Reshaping a minibinder against a STAS/SEC14 domain protein

The target was a STAS/SEC14 domain-containing protein from Chloroflexota, possibly a single domain of it. Its site was largely helical, with strands and loops contributing to a hydrophobic surface bordered by polar residues.

Target sequence: MKPITLTDNEYIVVEYLPDRKCIRHEIRKPIGGQVLRDALNSGTEALKKYGACKWISDDRKNGELSAEDREWGFNDWNRRTIEAGWKYWALVVPEAIIAAGSMIPTINMLYELGLRVMVFSTAEEAFAWLEKMQA

Starting binder sequence: SSPRAIFDFYILKMLSLILTLMGVFMKDLTKEEQKSLSKKFVAAADDEAEGKRLVKEMVKKVKARRQ

Co-folded model of the target and the binder:
């Protein structure tokens, strides 16, 4: 089945992938403000609409978020998206970010709380990992 | 932005998700239970094994209550 486009602009594409039952986004360049919020909200709505629980964040071209955007994510988007059924998060970032330090303690804590996370440097690896996860 | 600054951003994002998930579980607990667990989590800030144990305890209590 073809991907369902939820958001597509110069900063980001967000899709639902019916064959994989997963939300996918790909950041094309640093994003923030209302453009970011609309894109992330479209993915959250699709989690609910399609009963999905998997999300791939291809953030290889992301920058830092502003304090306001981080606070919005923490105080609003996180809860709504977890409540929408989010269970698996595949994060794709450049190898330099993976090499900068260890995310293992935070990933282990998230696992105990019910959000399974893995970090990759390629989208292909992220998709392969999610394919092994129970829907 | 440097690789370290972007790494720090993702650590903060993961910490924010941890706090959100704890809050989702804790809202099913009594105020007394919430205060007790919060104190224990603060005391366990440098003890990963105790932190994991506390998370498992919280999750067990919430799941039992939801039944």
């Amino acid at each position: 089945m073809k991907p369902i486009t939820l958001t597509d602009n110069e900063y980001i594409v967000v899709e639902y992938l019916p064959d994989r039952k997963c939300i996918r986004h790909e950041i094309r360049k640093p994003i923030g403000g209302q453009v970011l919020r609309d894109a992330l909200n479209s993915g959250t709505e699709a989690l609910k609409k399609y009963g999905a629980c998997k999300w791939i964040s291809d953030d290889r071209k992301n920058g830092e978020l502003s304090a306001e955007d981080r606070e919005w994510g923490f105080n609003d988007w996180n809860r709504r998206t977890i409540e929408a059924g989010w269970k698996y998060w595949a994060l794709v970032v450049p190898e330099a970010i993976i090499a900068a330090g260890s995310m293992i303690p935070t990933i282990n804590m998230l696992y105990e709380l019910g959000l399974r996370v893995m970090v990759f440097s390629t989208a292909e690896e992220a998709f392969a990992w999610l394919e092994k996860m129970q829907a | 932005s440097s690789p370290r600054a972007i790494f720090d951003f993702y650590i903060l994002k993961m910490l924010s998700l941890i706090l959100t998930l704890m809050g989702v579980f804790m809202k099913d607990l009594t105020k007394e239970e919430q205060k007790s667990l919060s104190k224990k989590f603060v005391a366990a800030a440098d003890d990963e094994a105790e932190g994991k144990r506390l998370v498992k305890e919280m999750v067990k209590k919430v799941k039992a209550r939801r039944q």

The 67-residue binder laid its first helix along this site, with its third helix touching one edge. All structures and binding outcomes here were computed, and none was measured. Each mutant was made from the baseline, meaning the best design so far, and compared with it.

V55L lengthened a valine in the binder's third helix that rested on target Met109, Glu112 and Leu113. The mutant was predicted to bind far worse and was dropped. No reliable pose emerged, perhaps because leucine needed more room than this edge offered.

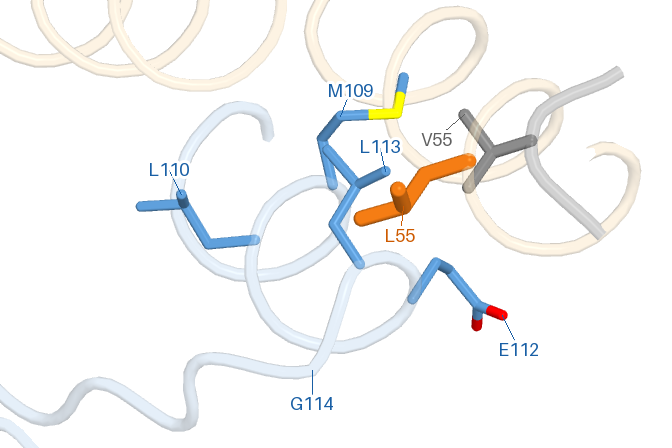
V55L is overlaid on the earlier pose near target Met109, Glu112 and Leu113, with the old side chain gray, the new one orange and target residues blue. Dashes in these pictures mark polar contacts in a single prediction; the text follows the consensus of the predictions, so the two can differ.

A5H replaced a first-helix alanine that only grazed target Glu64. Predicted binding was far worse, so alanine stayed. The binder could not be placed with confidence, suggesting that even a lightly engaged position may lack space for a ring.

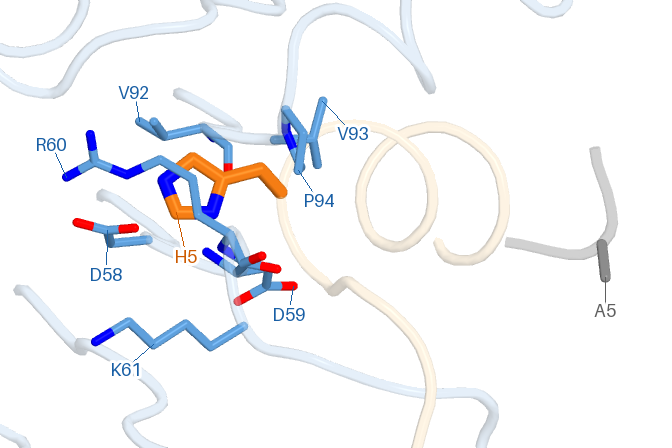
A5H is overlaid on the earlier pose near target Asp59, Arg60 and Val93.

L15K+V24I changed the binder's first-helix Leu15, which touched target Thr106, and its loop residue Val24, which brushed target Arg79. The pair was predicted to bind far worse and was discarded. It had no dependable pose. A charge beside the hydrophobic face may have been costly, but neither swap was tested alone.

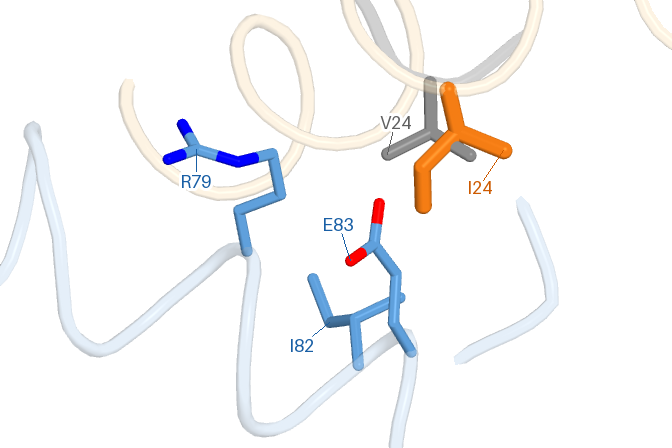
V24I is overlaid on the earlier pose near target Arg79, Ile82 and Glu83.

Y10I+K13Q altered the first helix, where Tyr10 hydrogen-bonded to target Asp59 and Asn62 and touched Leu91 and Val93, while binder Lys13 lay against target Trp89. This mutant was predicted to bind better and became the baseline. The new Ile10 met target Leu91, Val93 and Met103, and binder Gln13 kept the tryptophan contact. A compact hydrophobe and an uncharged neighbor plausibly suited this nonpolar patch, though their contributions could not be separated.

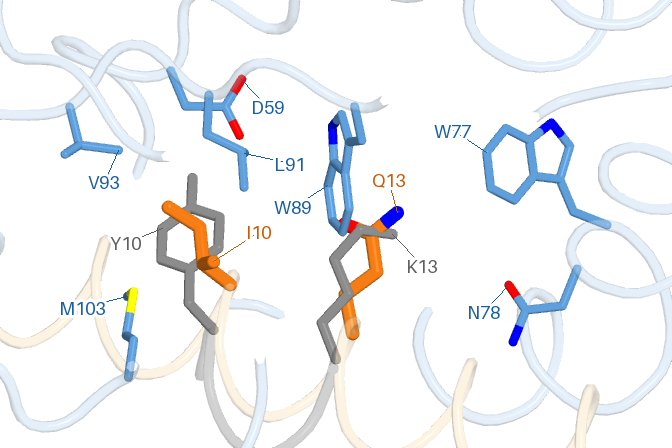
Y10I+K13Q is shown with target Asp59, Trp89, Leu91, Val93 and Met103.

F7I removed a first-helix ring that sat against target Ile97, Ser102 and Met103. The prediction was for worse binding, and phenylalanine was retained. Of those partners, isoleucine reached only Ile97, so the ring's breadth probably helped span the patch.

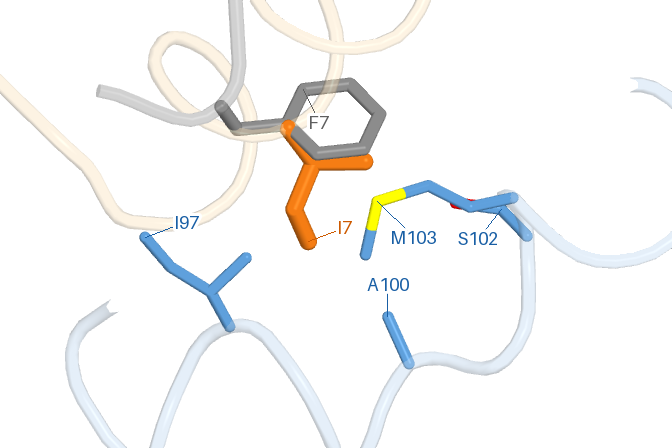
F7I is shown with target Ile97, Ala100, Ser102 and Met103.

F9K+E48M replaced the binder's first-helix Phe9, which contacted target Asn62, Glu64 and Leu65, and its third-helix Glu48, which touched target Pro105. Predicted to bind far worse, the mutant was set aside. It gave no trustworthy pose. Lost aromatic packing was a plausible cause, although either swap could have contributed.

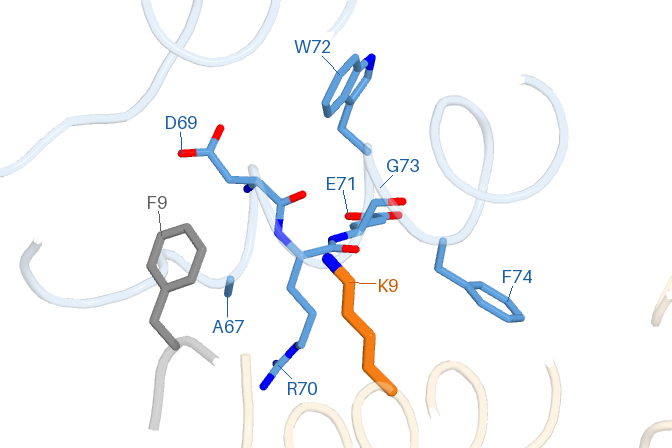
F9K is overlaid on the earlier pose near target Arg70, Glu71 and Phe74.

E48K reversed the charge of that same binder glutamate beside target Pro105. It was predicted to bind better and joined the baseline. Lysine kept the proline contact, reached target Asn108 and formed a salt bridge with target Glu112. The swap likely turned repulsion between acids into attraction.

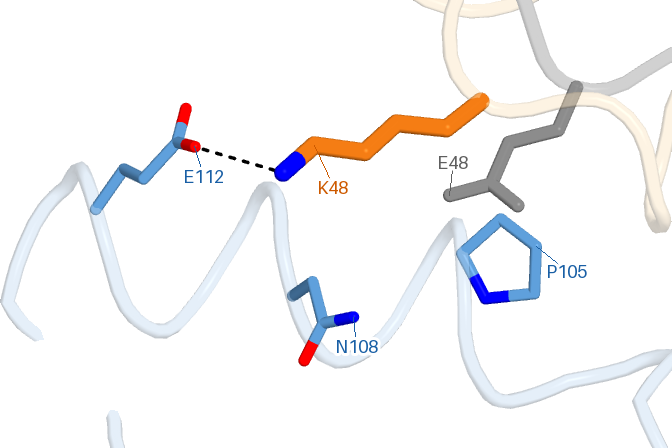
E48K is shown near target Pro105, Asn108 and Glu112, with the earlier binder overlaid on the mutant's pose.

L12Y put tyrosine where a first-helix leucine leaned on target Arg70. Binding was predicted to be far worse, so leucine remained. Tyrosine still touched the arginine, while binder Leu17 lost target Leu115 and binder Met26 lost target Glu71 and Phe74. The larger ring may have disturbed packing elsewhere, but its own contact explained little.

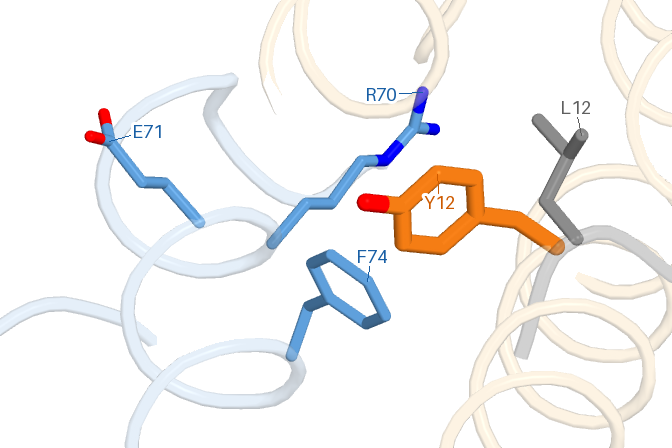
L12Y is shown with target Arg70, Glu71 and Phe74.

L17V shortened a first-helix leucine nestled among target Asn78, Trp86, Trp89 and Leu115. This mutant was predicted to bind far worse and was not kept. Valine touched only target Trp86 and Leu110. It was probably too short to fill the pocket, and its branching near the backbone also suits helices less well.

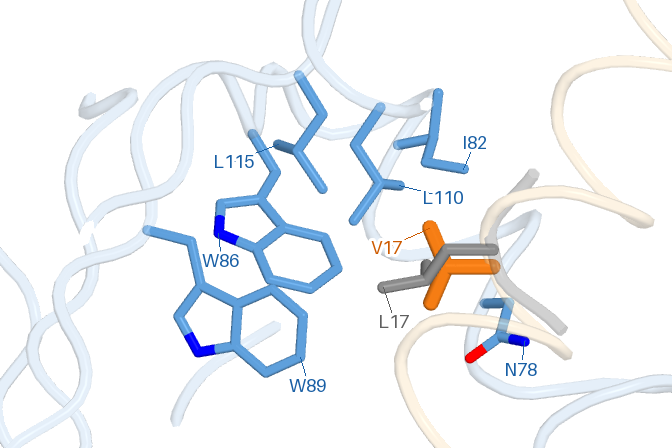
L17V is shown with target Asn78, Trp86, Trp89, Leu110 and Leu115.

S1T+D47L changed the binder's terminal Ser1, hydrogen-bonded to the backbone of target Asn62, and its loop residue Asp47, which skimmed target Pro105. Far worse binding was predicted, and the baseline stood. Without a reliable pose, the contacts offered no explanation.

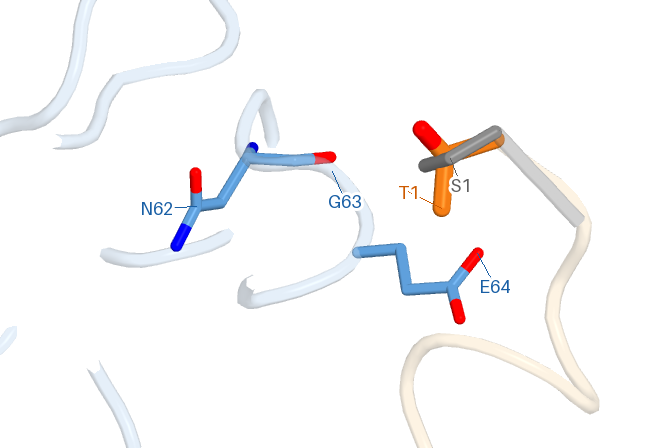
S1T is overlaid on the earlier pose near target Asn62, Gly63 and Glu64.

F25D+F41N replaced the binder's loop Phe25, which lay on target Arg79, and its second-helix Phe41, which covered target Thr106 and Met109. The pair was predicted to bind far worse and was dropped. The aspartate only grazed target Phe74, and the asparagine found no steady partner. Losing both rings without compensating bonds probably hurt, though the blame could not be divided.

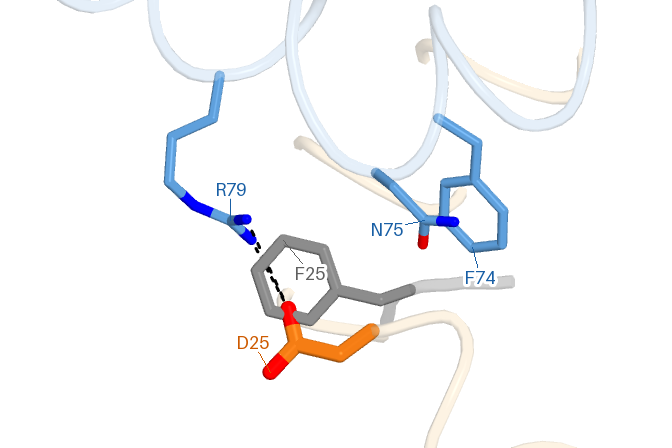
F25D is shown with target Phe74, Asn75 and Arg79.

F7Q put an amide in place of the binder ring touching target Ile97, Ser102 and Met103. Predicted binding became far worse, and the swap was rejected. No convincing pose was found. Together with the isoleucine result, this suggested that both size and hydrophobicity mattered here.

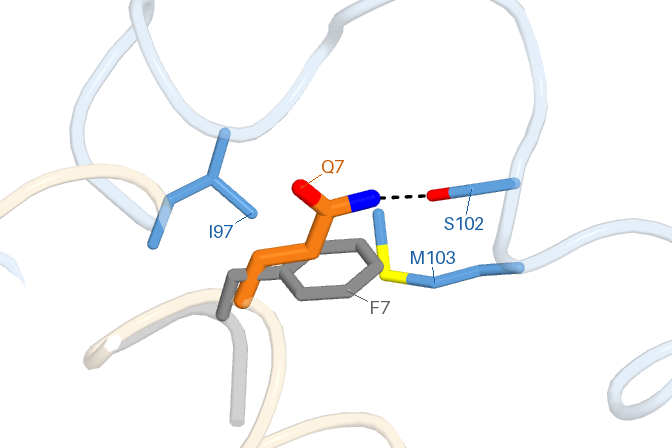
F7Q is shown with target Ile97, Ser102 and Met103.

V24F+K27A altered binder loop residues that lightly touched target Phe74 and Asn75, respectively. The mutant was predicted to bind far worse, leaving the baseline unchanged. Its placement was uncertain, and such faint original contacts did not account for so large a loss.

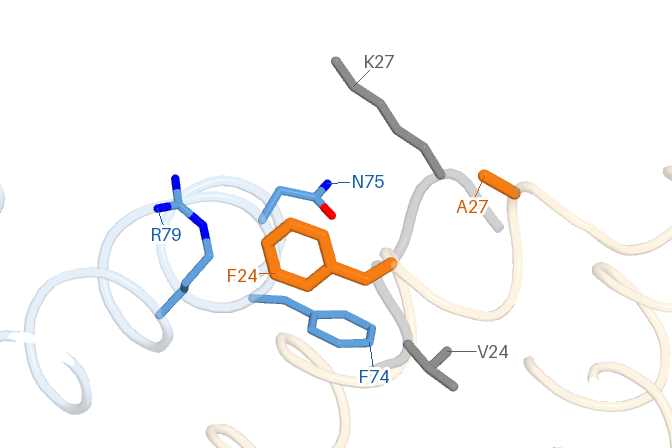
V24F+K27A is overlaid on the earlier pose near target Phe74, Asn75 and Arg79.

I18L moved a branch in a first-helix side chain seated against target Met109, Leu110 and Leu113. It was predicted to bind far worse and was discarded. The pose shifted, and although leucine kept the other partners, both it and binder Met22 lost target Leu113. Because the two side chains are isomers, shape was the likely issue.

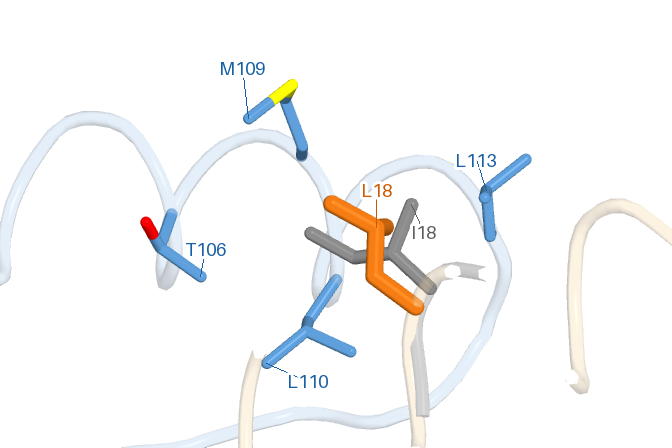
I18L is shown with target Thr106, Met109, Leu110 and Leu113.

F25Q exchanged the binder's loop phenylalanine, resting on target Arg79, for glutamine. Better binding was predicted, and the swap entered the baseline. Glutamine hydrogen-bonded to the backbone of target Asn75, while binder Arg4 and Phe7 regained contact with target Ala100. This polar rim may have favored an amide, which can donate a hydrogen bond as neither phenylalanine nor a charged aspartate side chain can.

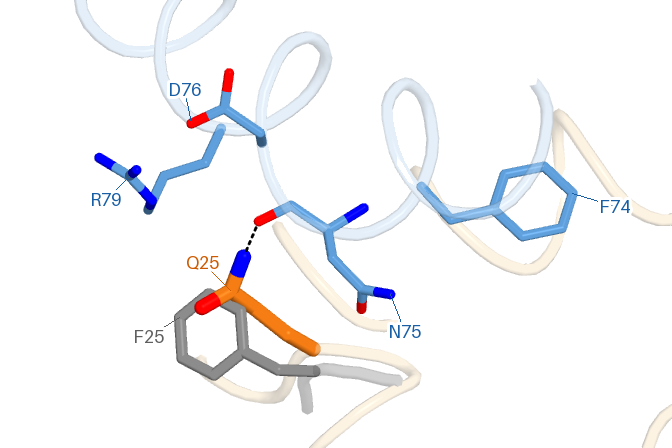
F25Q is shown with target Phe74, Asn75, Asp76 and Arg79.

R4E reversed the charge of the first-helix arginine that hydrogen-bonded to the backbone of target Ala100. The mutant was predicted to bind about as well and was not adopted. Glutamate scarcely reached that alanine, while binder Gln13 gained a hydrogen bond to target Asn78. The old bond was perhaps worth little, or the new one offset its loss.

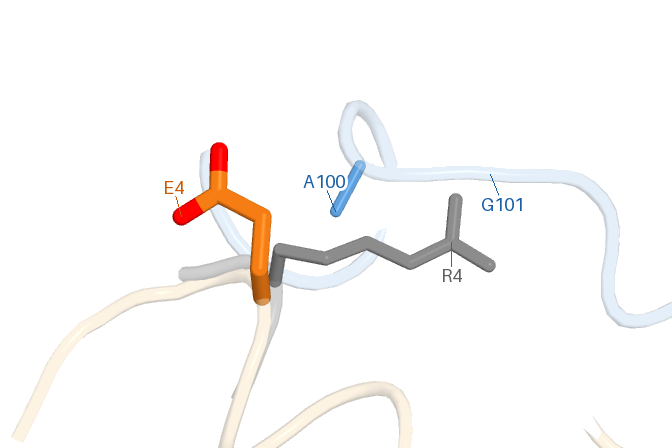
R4E is shown with target Ala100 and Gly101.

S16F+M26T changed binder residues that both touched target Phe74. The first-helix serine also hydrogen-bonded to target Asn78, and the loop methionine's backbone to target Asn75. Predicted binding was essentially unchanged, so the baseline stayed. The new phenylalanine met target Arg70 and Phe74 and bonded to Asn78 through its own backbone. Threonine touched target Phe74 and Asn75 and bonded to the latter's backbone. Keeping the same partners may have made the exchange neutral.

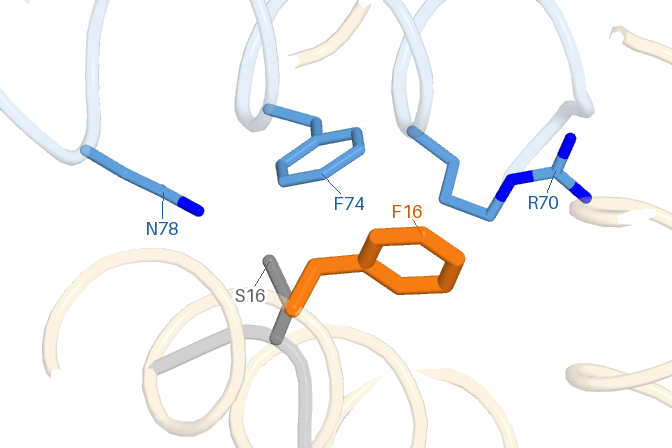
S16F is shown with target Arg70, Phe74 and Asn78.

The best design overall carried Y10I+K13Q+F25Q+E48K. It was predicted to bind far better than the starting binder, with a confidently modelled interface.

Final binder sequence: SSPRAIFDFIILQMLSLILTLMGVQMKDLTKEEQKSLSKKFVAAADDKAEGKRLVKEMVKKVKARRQ

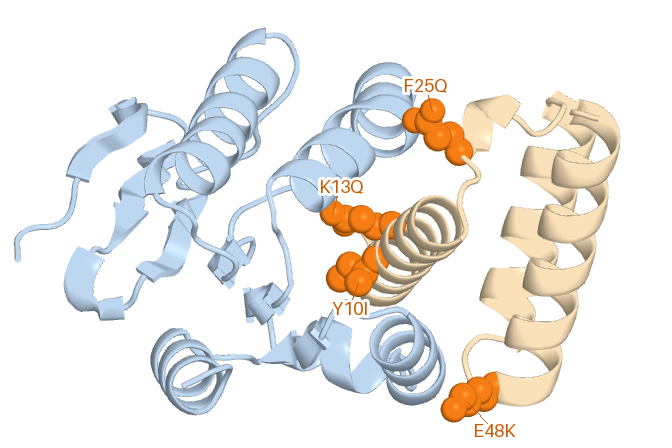
The whole final complex is shown with the target pale blue, the binder pale orange and the side chains that differ from the start as orange spheres.

The predictions favored a closely fitted hydrophobic face on the binder's first helix: an aromatic ring at position 7 against target Met103, leucine at 17 against target Trp86 and Trp89, and isoleucine at 18 against target Met109, Leu110 and Leu113. Binder Ile10 and Gln13 were favored as a pair, while Met14 and Leu21 shared this face but were never varied. At the rim, the predictions preferred a positive side chain at binder position 48 for target Glu112 and a neutral amide at 25 for the backbone of target Asn75. They argued against extra bulk at binder positions 5, 12 and 55, smaller side chains at 7 and 17, and even a change of branching at 18.